# Engineering a nanobody against a PadR family regulator

The target is a PadR family transcriptional regulator from Actinomycetes, or possibly one domain of it. The site is a surface of β-strands and adjoining loops, where exposed backbone lies among hydrophobic and acidic side chains.

Target sequence: MEDNDQRWPSAWVRAGLDLAILSALQGDALHGYAIASRLEAAGLGRPKGGSLYPTLAKLEQAGFVEAGWLPGESGPGRKAYILTTSGREERTRLAASWRALSEALVALGSSGQPAGTQAQGEGVGR

Starting nanobody: QVQLVESGGGLVQPGRSLRLSCAASGYISSRGQKAWYRQAPGKQRELVASIFGEDTTGYADSVKGRFTISRDNGKNTVYLQMNSLKPEDTAVYYCNVGQNDYWGQGTQVTVSS

Predicted starting complex, target first:
């Protein structure tokens, strides 16, 4: 029985669900059950259909994912999902953003501990 | 309203090739699903090949490596190139657009020596 044995708070997993799904779809097209299995194997828990499929629909509406029927071993086929070109780009952007967020959160508790490289906030704009 | 018309079926000897065409009369999405199904006598209709999105394709195991689905969105046409035909490929072939929204009337393919 696959259960809700998550290593992380549910709120964190939900916040990262877009990235998780896009990452699970790197490679071949996957059916919804296979996507859920990939997330579970990664320690993110098995998303329920009420979470997974609305997120897939949102990603599809944004143009990051496409869906279609692919032949199975028999019968009428099964619905599968695949990344678009823009979906692959979005995954890369989200992965970088999550890494940056993680670094910022951790660094917030580090006062006056330079590693020899620090940048003045010379950025432009507001 | 979309009408789909298949063509290119016929009687051929095993090992020969056929190319099926499916012309649409009316708007169909360029990225939406297009597919070929077939139904042999006494059997249920099965999905043979599909194409959607940015050229994502899939094939039934029984035809993989022999059949190729393609599309020409400028002509509103979907194709099925069928090489190395076998008697087991004998069936009525149906074009499908829009994840079962529109169906053609079918074209007979018969492979017999």

Numbering runs sequentially along each chain and follows no antibody scheme. CDR1, CDR2 and CDR3 are the binder's variable loops. Every structure and every effect on binding here is a computed prediction rather than a measurement. Each trial makes one or more swaps in the parent sequence, meaning the best design so far.

## Trial 1: G58→I

When you put G58→I into the binder, predicted affinity falls sharply. G58, in CDR2, only grazes target L70 and P71, and with isoleucine there no reliable binding arrangement emerges. Glycine may allow a close approach that a branched side chain obstructs. The parent sequence keeps G58.

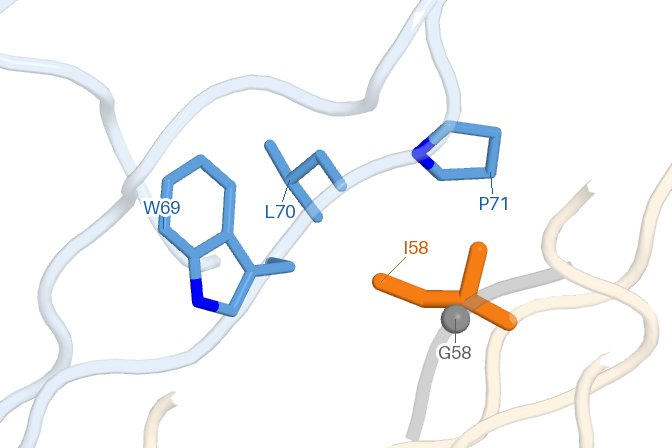
G58→I beside target W69, L70 and P71, with the old side chain in gray, the new one in orange and target residues in blue. Each close-up shows one of several predicted models, with close polar atoms joined by dashes; the description keeps to bonds found in a majority of the models.

## Trial 2: F52→S/E54→S/Y59→W

The sequence containing F52→S/E54→S/Y59→W is predicted to bind far more loosely. In the parent sequence, F52 rests against target E66, A67, G68 and L70, E54 hydrogen-bonds to target T85, and Y59 brushes target P71. The variant cannot be placed with confidence and is dropped. Losing the phenyl ring's broad contact is a plausible cause, but the effects of these CDR2 swaps cannot be separated.

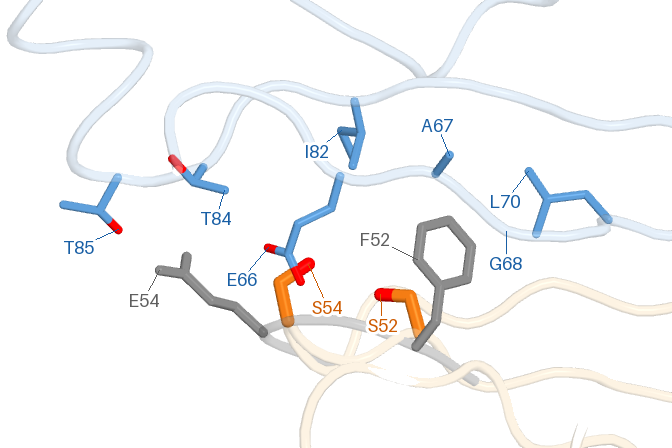
F52→S/E54→S laid onto the earlier design's pose, near target E66, A67, G68, L70 and T85.

## Trial 3: T56→I

The T56→I variant's predicted binding underperforms the parent sequence. T56, in CDR2, sits against target I82, whereas isoleucine only skims target L70 and I82. Greater hydrophobicity brings no closer contact here, which suggests that the smaller threonine fits better. T56 stays.

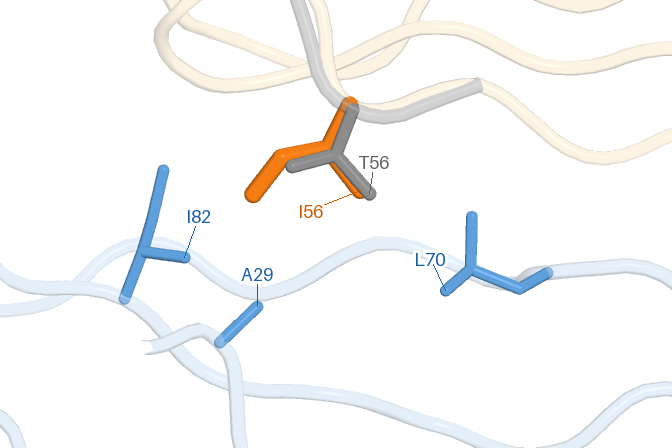
T56→I near target A29, L70 and I82, with the old binder laid onto the new pose.

## Trial 4: G58→Y/Y59→G/Q99→K

G58→Y/Y59→G/Q99→K appears to impair modelled binding severely. Binder G58 and Y59 lie lightly against the target around P71, while Q99, in CDR3, leans on target W69. The variant finds no convincing fit and is discarded. Crowding at binder position 58 would agree with trial 1, although either accompanying swap could contribute.

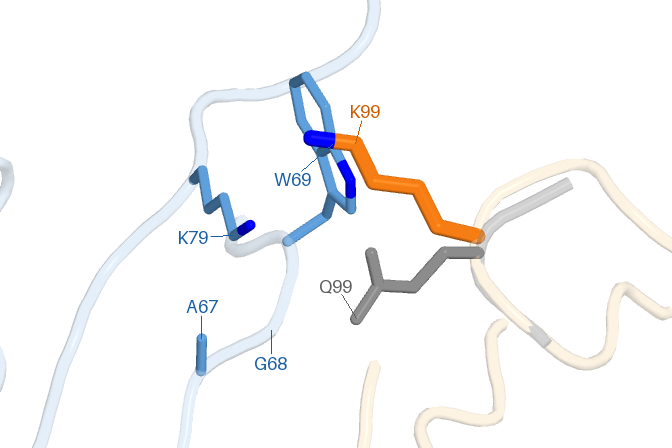
Q99→K laid onto the earlier design's pose, near target A67, G68, W69 and K79.

## Trial 5: Q99→L

Here's the takeaway for Q99→L: predicted binding holds about steady. Leucine preserves glutamine's contact with target W69 and adds contact with target G68. Either side chain can apparently lie along this surface, and the extra contact brings no clear benefit. The parent sequence retains Q99.

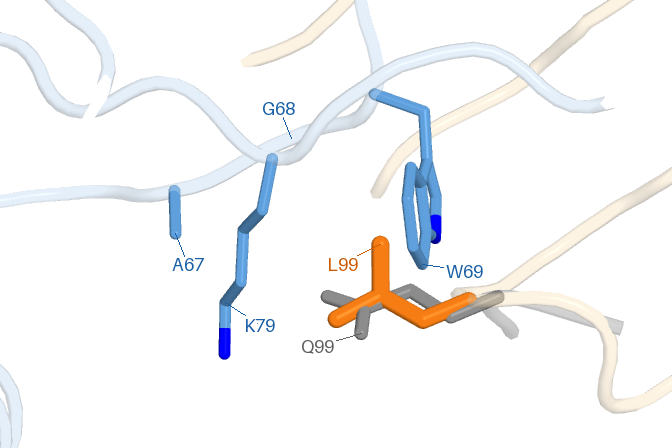
Q99→L beside target A67, G68, W69 and K79.

## Trial 6: Q33→S

When you put Q33→S into the binder, predicted affinity roughly holds. Q33, in CDR1, lies against target G68 and W69 and hydrogen-bonds to the latter's backbone. The shorter serine scarcely reaches this strand.

Elsewhere, binder R31 loses its salt bridge to target E66, and binder Q99 trades its contact with target W69 for a hydrogen bond to target E60. That bond may offset some losses, but the contacts do not fully explain the tie. The swap is not carried forward.

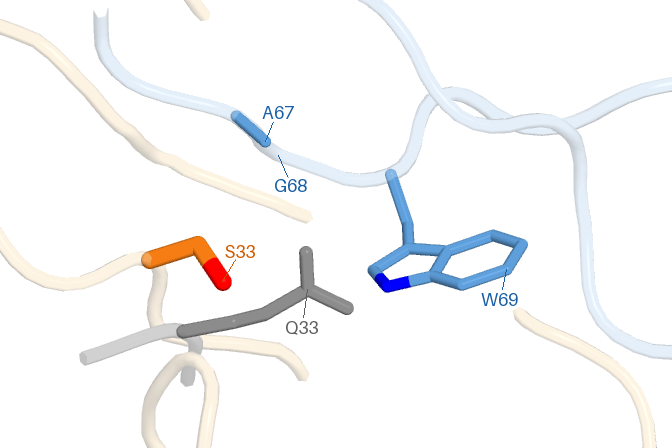
Q33→S beside target A67, G68 and W69.

## Trial 7: S50→Q

The sequence containing S50→Q is expected to bind much more loosely. S50, in CDR2, hydrogen-bonds to the backbone of target W69, while the glutamine variant has no dependable placement. Glutamine can also form hydrogen bonds, so the likely difficulty is its length in a space suited to a small hydroxyl group. S50 remains.

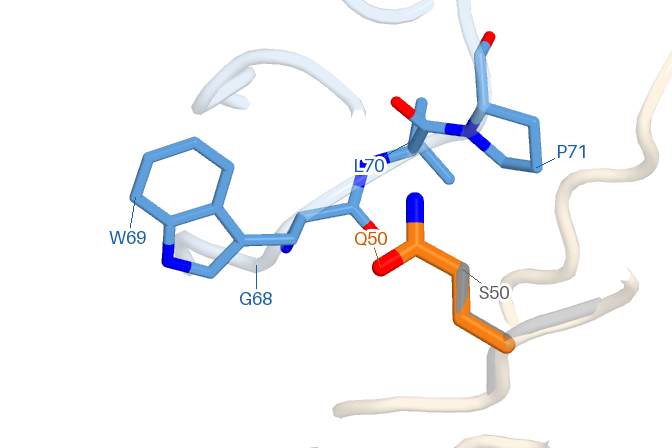
S50→Q laid onto the earlier design's pose, near target G68, W69, L70 and P71.

## Trial 8: K34→R/F52→I/E54→R

The K34→R/F52→I/E54→R variant outperforms the parent sequence in predicted binding, and it sits differently on the target. Where binder F52 lies along target E66, A67, G68 and L70, I52 meets target A67, A80 and I82. The hydrogen bond from binder E54 to target T85 gives way to one from the R54 backbone to target D28. Binder position 34, in CDR1, makes no lasting contact before or after.

With the shift, framework D61 comes against target E73. Binder R31 loses its salt bridge to target E66, while binder Q33 and L47 lose their packing against target W69 and L70, respectively.

Isoleucine plausibly suits the aliphatic patch, and arginine may be more welcome than glutamate near an aspartate, but no single swap can take the credit. All three enter the parent sequence.

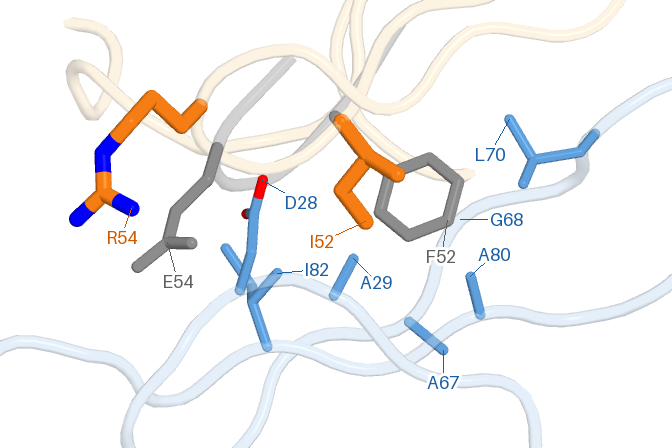
F52→I/E54→R near target D28, A67, A80 and I82, with the old binder laid onto the new pose.

## Trial 9: Y59→S

Y59→S appears to improve modelled binding. Tyrosine makes only glancing contact with target P71 and G72. Serine settles against target E73, and its backbone hydrogen-bonds to the backbone of target P71 and E73. Because these bonds join main chains, the smaller side chain probably helps by letting CDR2 approach the target loop.

Binder R31 also gains contact with target I82, and binder I52 with target A29. The apparent costs are that binder L47 loses contact with target W69 and that binder D55 comes near target D28, which is also negative. S59 is carried forward.

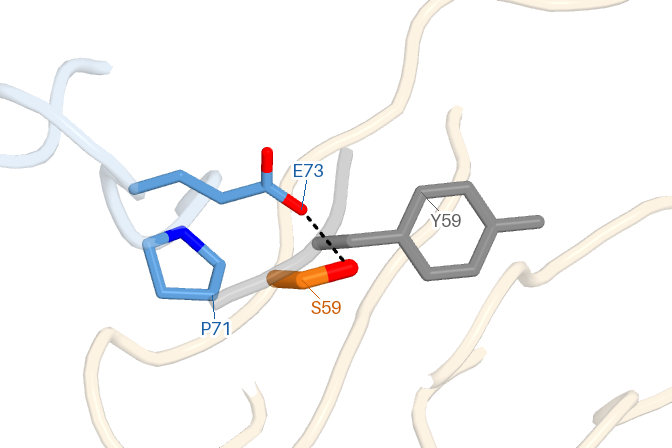
Y59→S beside target P71 and E73.

## Trial 10: I52→P/S59→E/G98→A

The takeaway for I52→P/S59→E/G98→A is that predicted binding deteriorates greatly. In the parent sequence, I52 now nestles among target A29, L70, A80, Y81 and I82, S59 holds the target loop, and G98, in CDR3, has no persistent contact. No trustworthy complex emerges for the variant, which is set aside. Proline could distort CDR2, glutamate could repel target E73, and alanine could restrict CDR3, but this trial cannot distinguish among them.

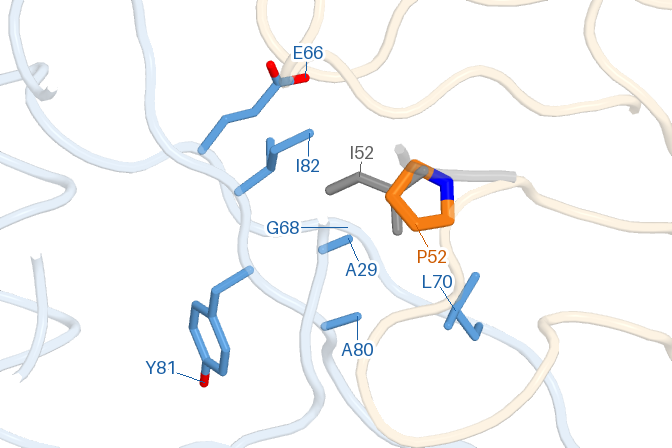
I52→P laid onto the earlier design's pose, near target A29, L70, A80, Y81 and I82.

## Trial 11: I51→D

When you put I51→D into the binder, computed affinity drops steeply. I51 just reaches target L70, and aspartate makes no stable contact. The binder shifts: its R31 gives up a salt bridge with target D28 and contact with target I82 to pair with target E66 instead. Binder Q33 loses the hydrogen bond from its backbone to target E66, while binder L47 regains target W69.

This isoleucine usually faces a nanobody's core, so a charge here may disturb the support beneath CDR2. I51 is retained.

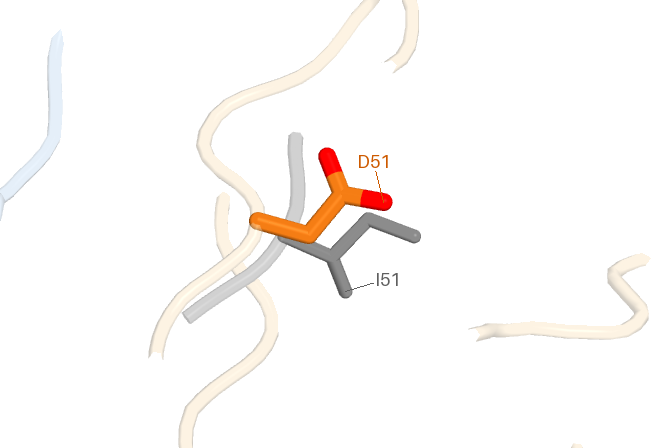
I51→D with the old binder laid onto the new pose and no target residue close enough to be drawn.

## Trial 12: S50→K

The sequence containing S50→K is predicted to hold the target far more loosely. The swap removes the serine that bonds to the backbone of target W69, and the variant has no well-defined position on the target. Lysine and glutamine differ in charge but are both long, which points to limited room as their shared problem. The parent sequence is unchanged.

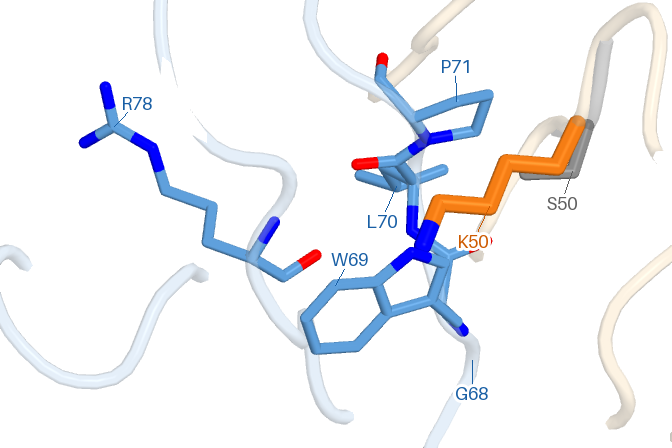
S50→K laid onto the earlier design's pose, near target G68, W69, L70, P71 and R78.

## Trial 13: I52→R

The I52→R variant's predicted binding falls far short of the parent sequence. Isoleucine occupies the largely nonpolar patch of target A29, L70, A80, Y81 and I82, whereas arginine yields no reliable complex. A long, charged side chain probably fits poorly there and is costly to withdraw from water. I52 stays.

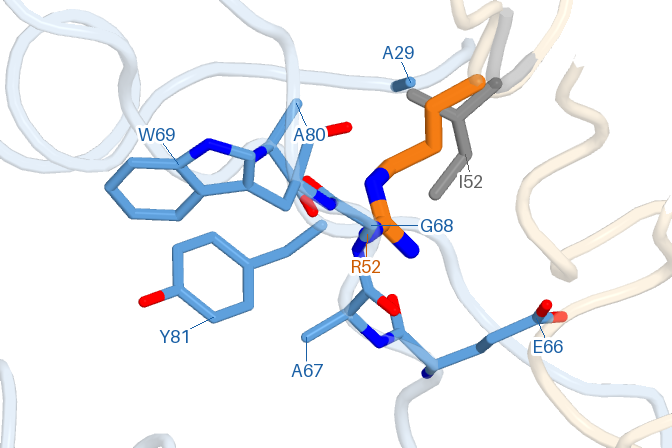
I52→R laid onto the earlier design's pose, near target A29, E66, A67, A80 and Y81.

## Trial 14: G98→L

G98→L appears to weaken modelled binding greatly. Glycine has no regular partner on the target, while leucine lightly touches target E66 and A67, and binder I52 gains contact with target A67. These contacts do not explain the loss. One possibility is that CDR3 needs the backbone freedom or small size of glycine, which the parent sequence keeps.

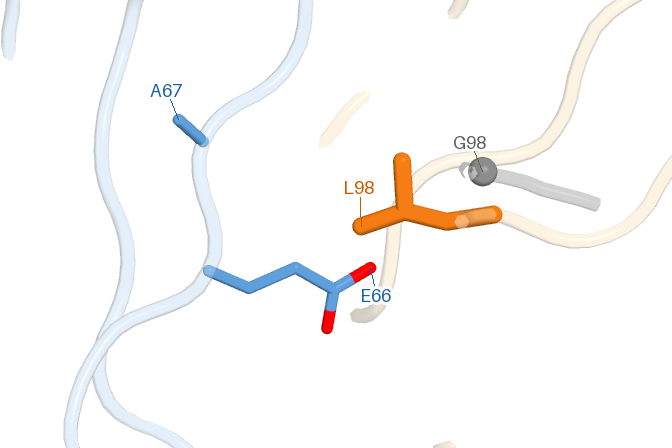
G98→L beside target E66 and A67.

## Trial 15: Q33→W

Here's the takeaway for Q33→W: predicted binding improves. In the parent sequence, Q33 lies over target G68, hydrogen-bonds to the backbone of target W69, and bonds through its own backbone to target E66. Tryptophan preserves all of this and also presses against target E66, although binder R31 loses contact with target I82.

Like glutamine's amide, the indole ring can donate a hydrogen bond. It also offers a broad face, which likely suits the flat surface left open by the target's glycine. W33 joins the parent sequence.

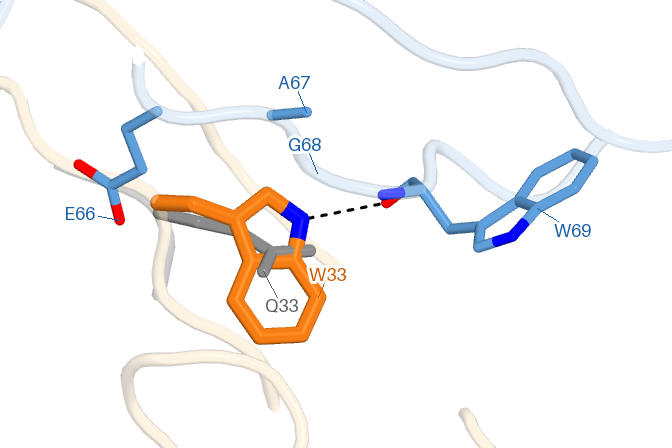
Q33→W beside target E66, A67, G68 and W69.

## Trial 16: I52→F/R54→E/S59→Y

When you put I52→F/R54→E/S59→Y into the binder, expected affinity falls a long way. The parent sequence has I52 in the nonpolar patch, the R54 backbone bonded to target D28, and S59 bonded to target P71 and E73. Restoring the starting residues leaves the binder's placement uncertain, and the variant is dropped.

These same residues allow a defined interface in the starting design. Their effect therefore seems to depend on context, which now includes binder W33 and R34.

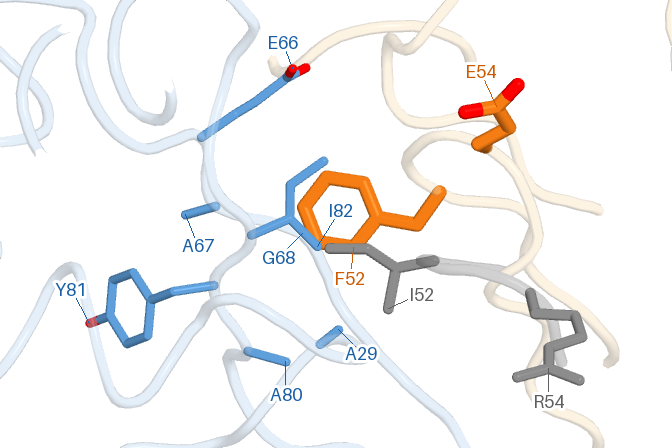
I52→F/R54→E near target A29, E66, A80, Y81 and I82.

## Trial 17: G32→T/W33→E/I52→Y

The sequence containing G32→T/W33→E/I52→Y is predicted to bind much less tightly. Binder G32 grazes target E66, binder W33 covers target E66 and G68, and binder I52 fills the nonpolar patch. The variant has no credible bound arrangement and is not kept. Glutamate may repel target E66, tyrosine may crowd the patch, and threonine may constrain CDR1, though none is tested alone.

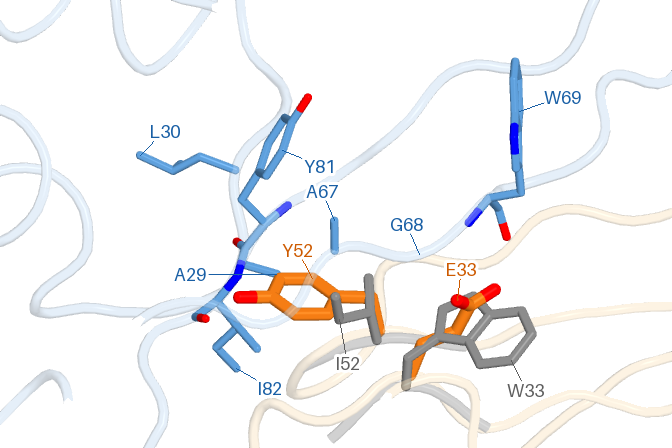
W33→E/I52→Y laid onto the earlier design's pose, near target A29, G68, W69, Y81 and I82.

## The resulting design

The best design overall comes from trial 15 and carries Q33→W/K34→R/F52→I/E54→R/Y59→S. It is predicted to bind far better than the starting nanobody, and its interface is modelled with confidence.

Final sequence: QVQLVESGGGLVQPGRSLRLSCAASGYISSRGWRAWYRQAPGKQRELVASIIGRDTTGSADSVKGRFTISRDNGKNTVYLQMNSLKPEDTAVYYCNVGQNDYWGQGTQVTVSS

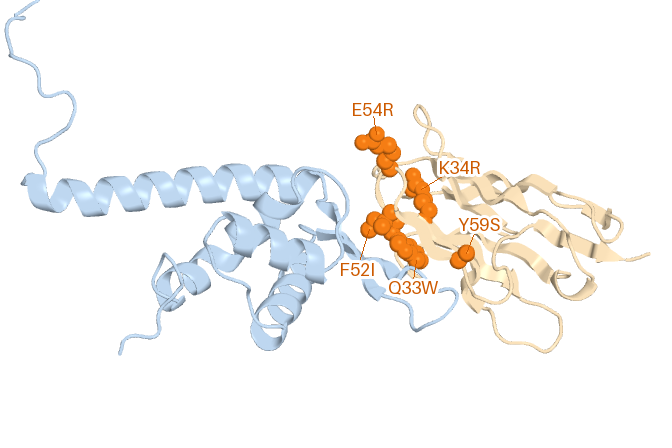
The whole final complex, with the target in pale blue, the binder in pale orange and side chains that differ from the start as orange spheres.

## What this target wants from a binder

The predictions favor an interface carried by binder positions 33, 50, 52 and 59. At 33, they favor tryptophan, which covers target E66 and G68 and hydrogen-bonds to the backbone of target W69. A small serine at 50 reaches the same residue's backbone. Isoleucine at 52 suits the nonpolar patch around target A80 and I82, though its gain is seen only alongside other swaps. Serine at 59 appears to allow backbone pairing with the target loop.

Around this center, binder R31 forms a salt bridge with target D28, which also bonds to the backbone of binder R54. Binder Q99 bonds to the backbone of target A67. In the framework, L47 meets target P71, while D61 and K64 meet target E73.

On the binder, the predictions disfavor long side chains at 50, aspartate at 51, arginine at 52, isoleucine at 56, and bulky replacements for G58 or G98. Even positions that hardly touch the target can matter, and the favored design keeps small residues where the chains seem to need room to approach.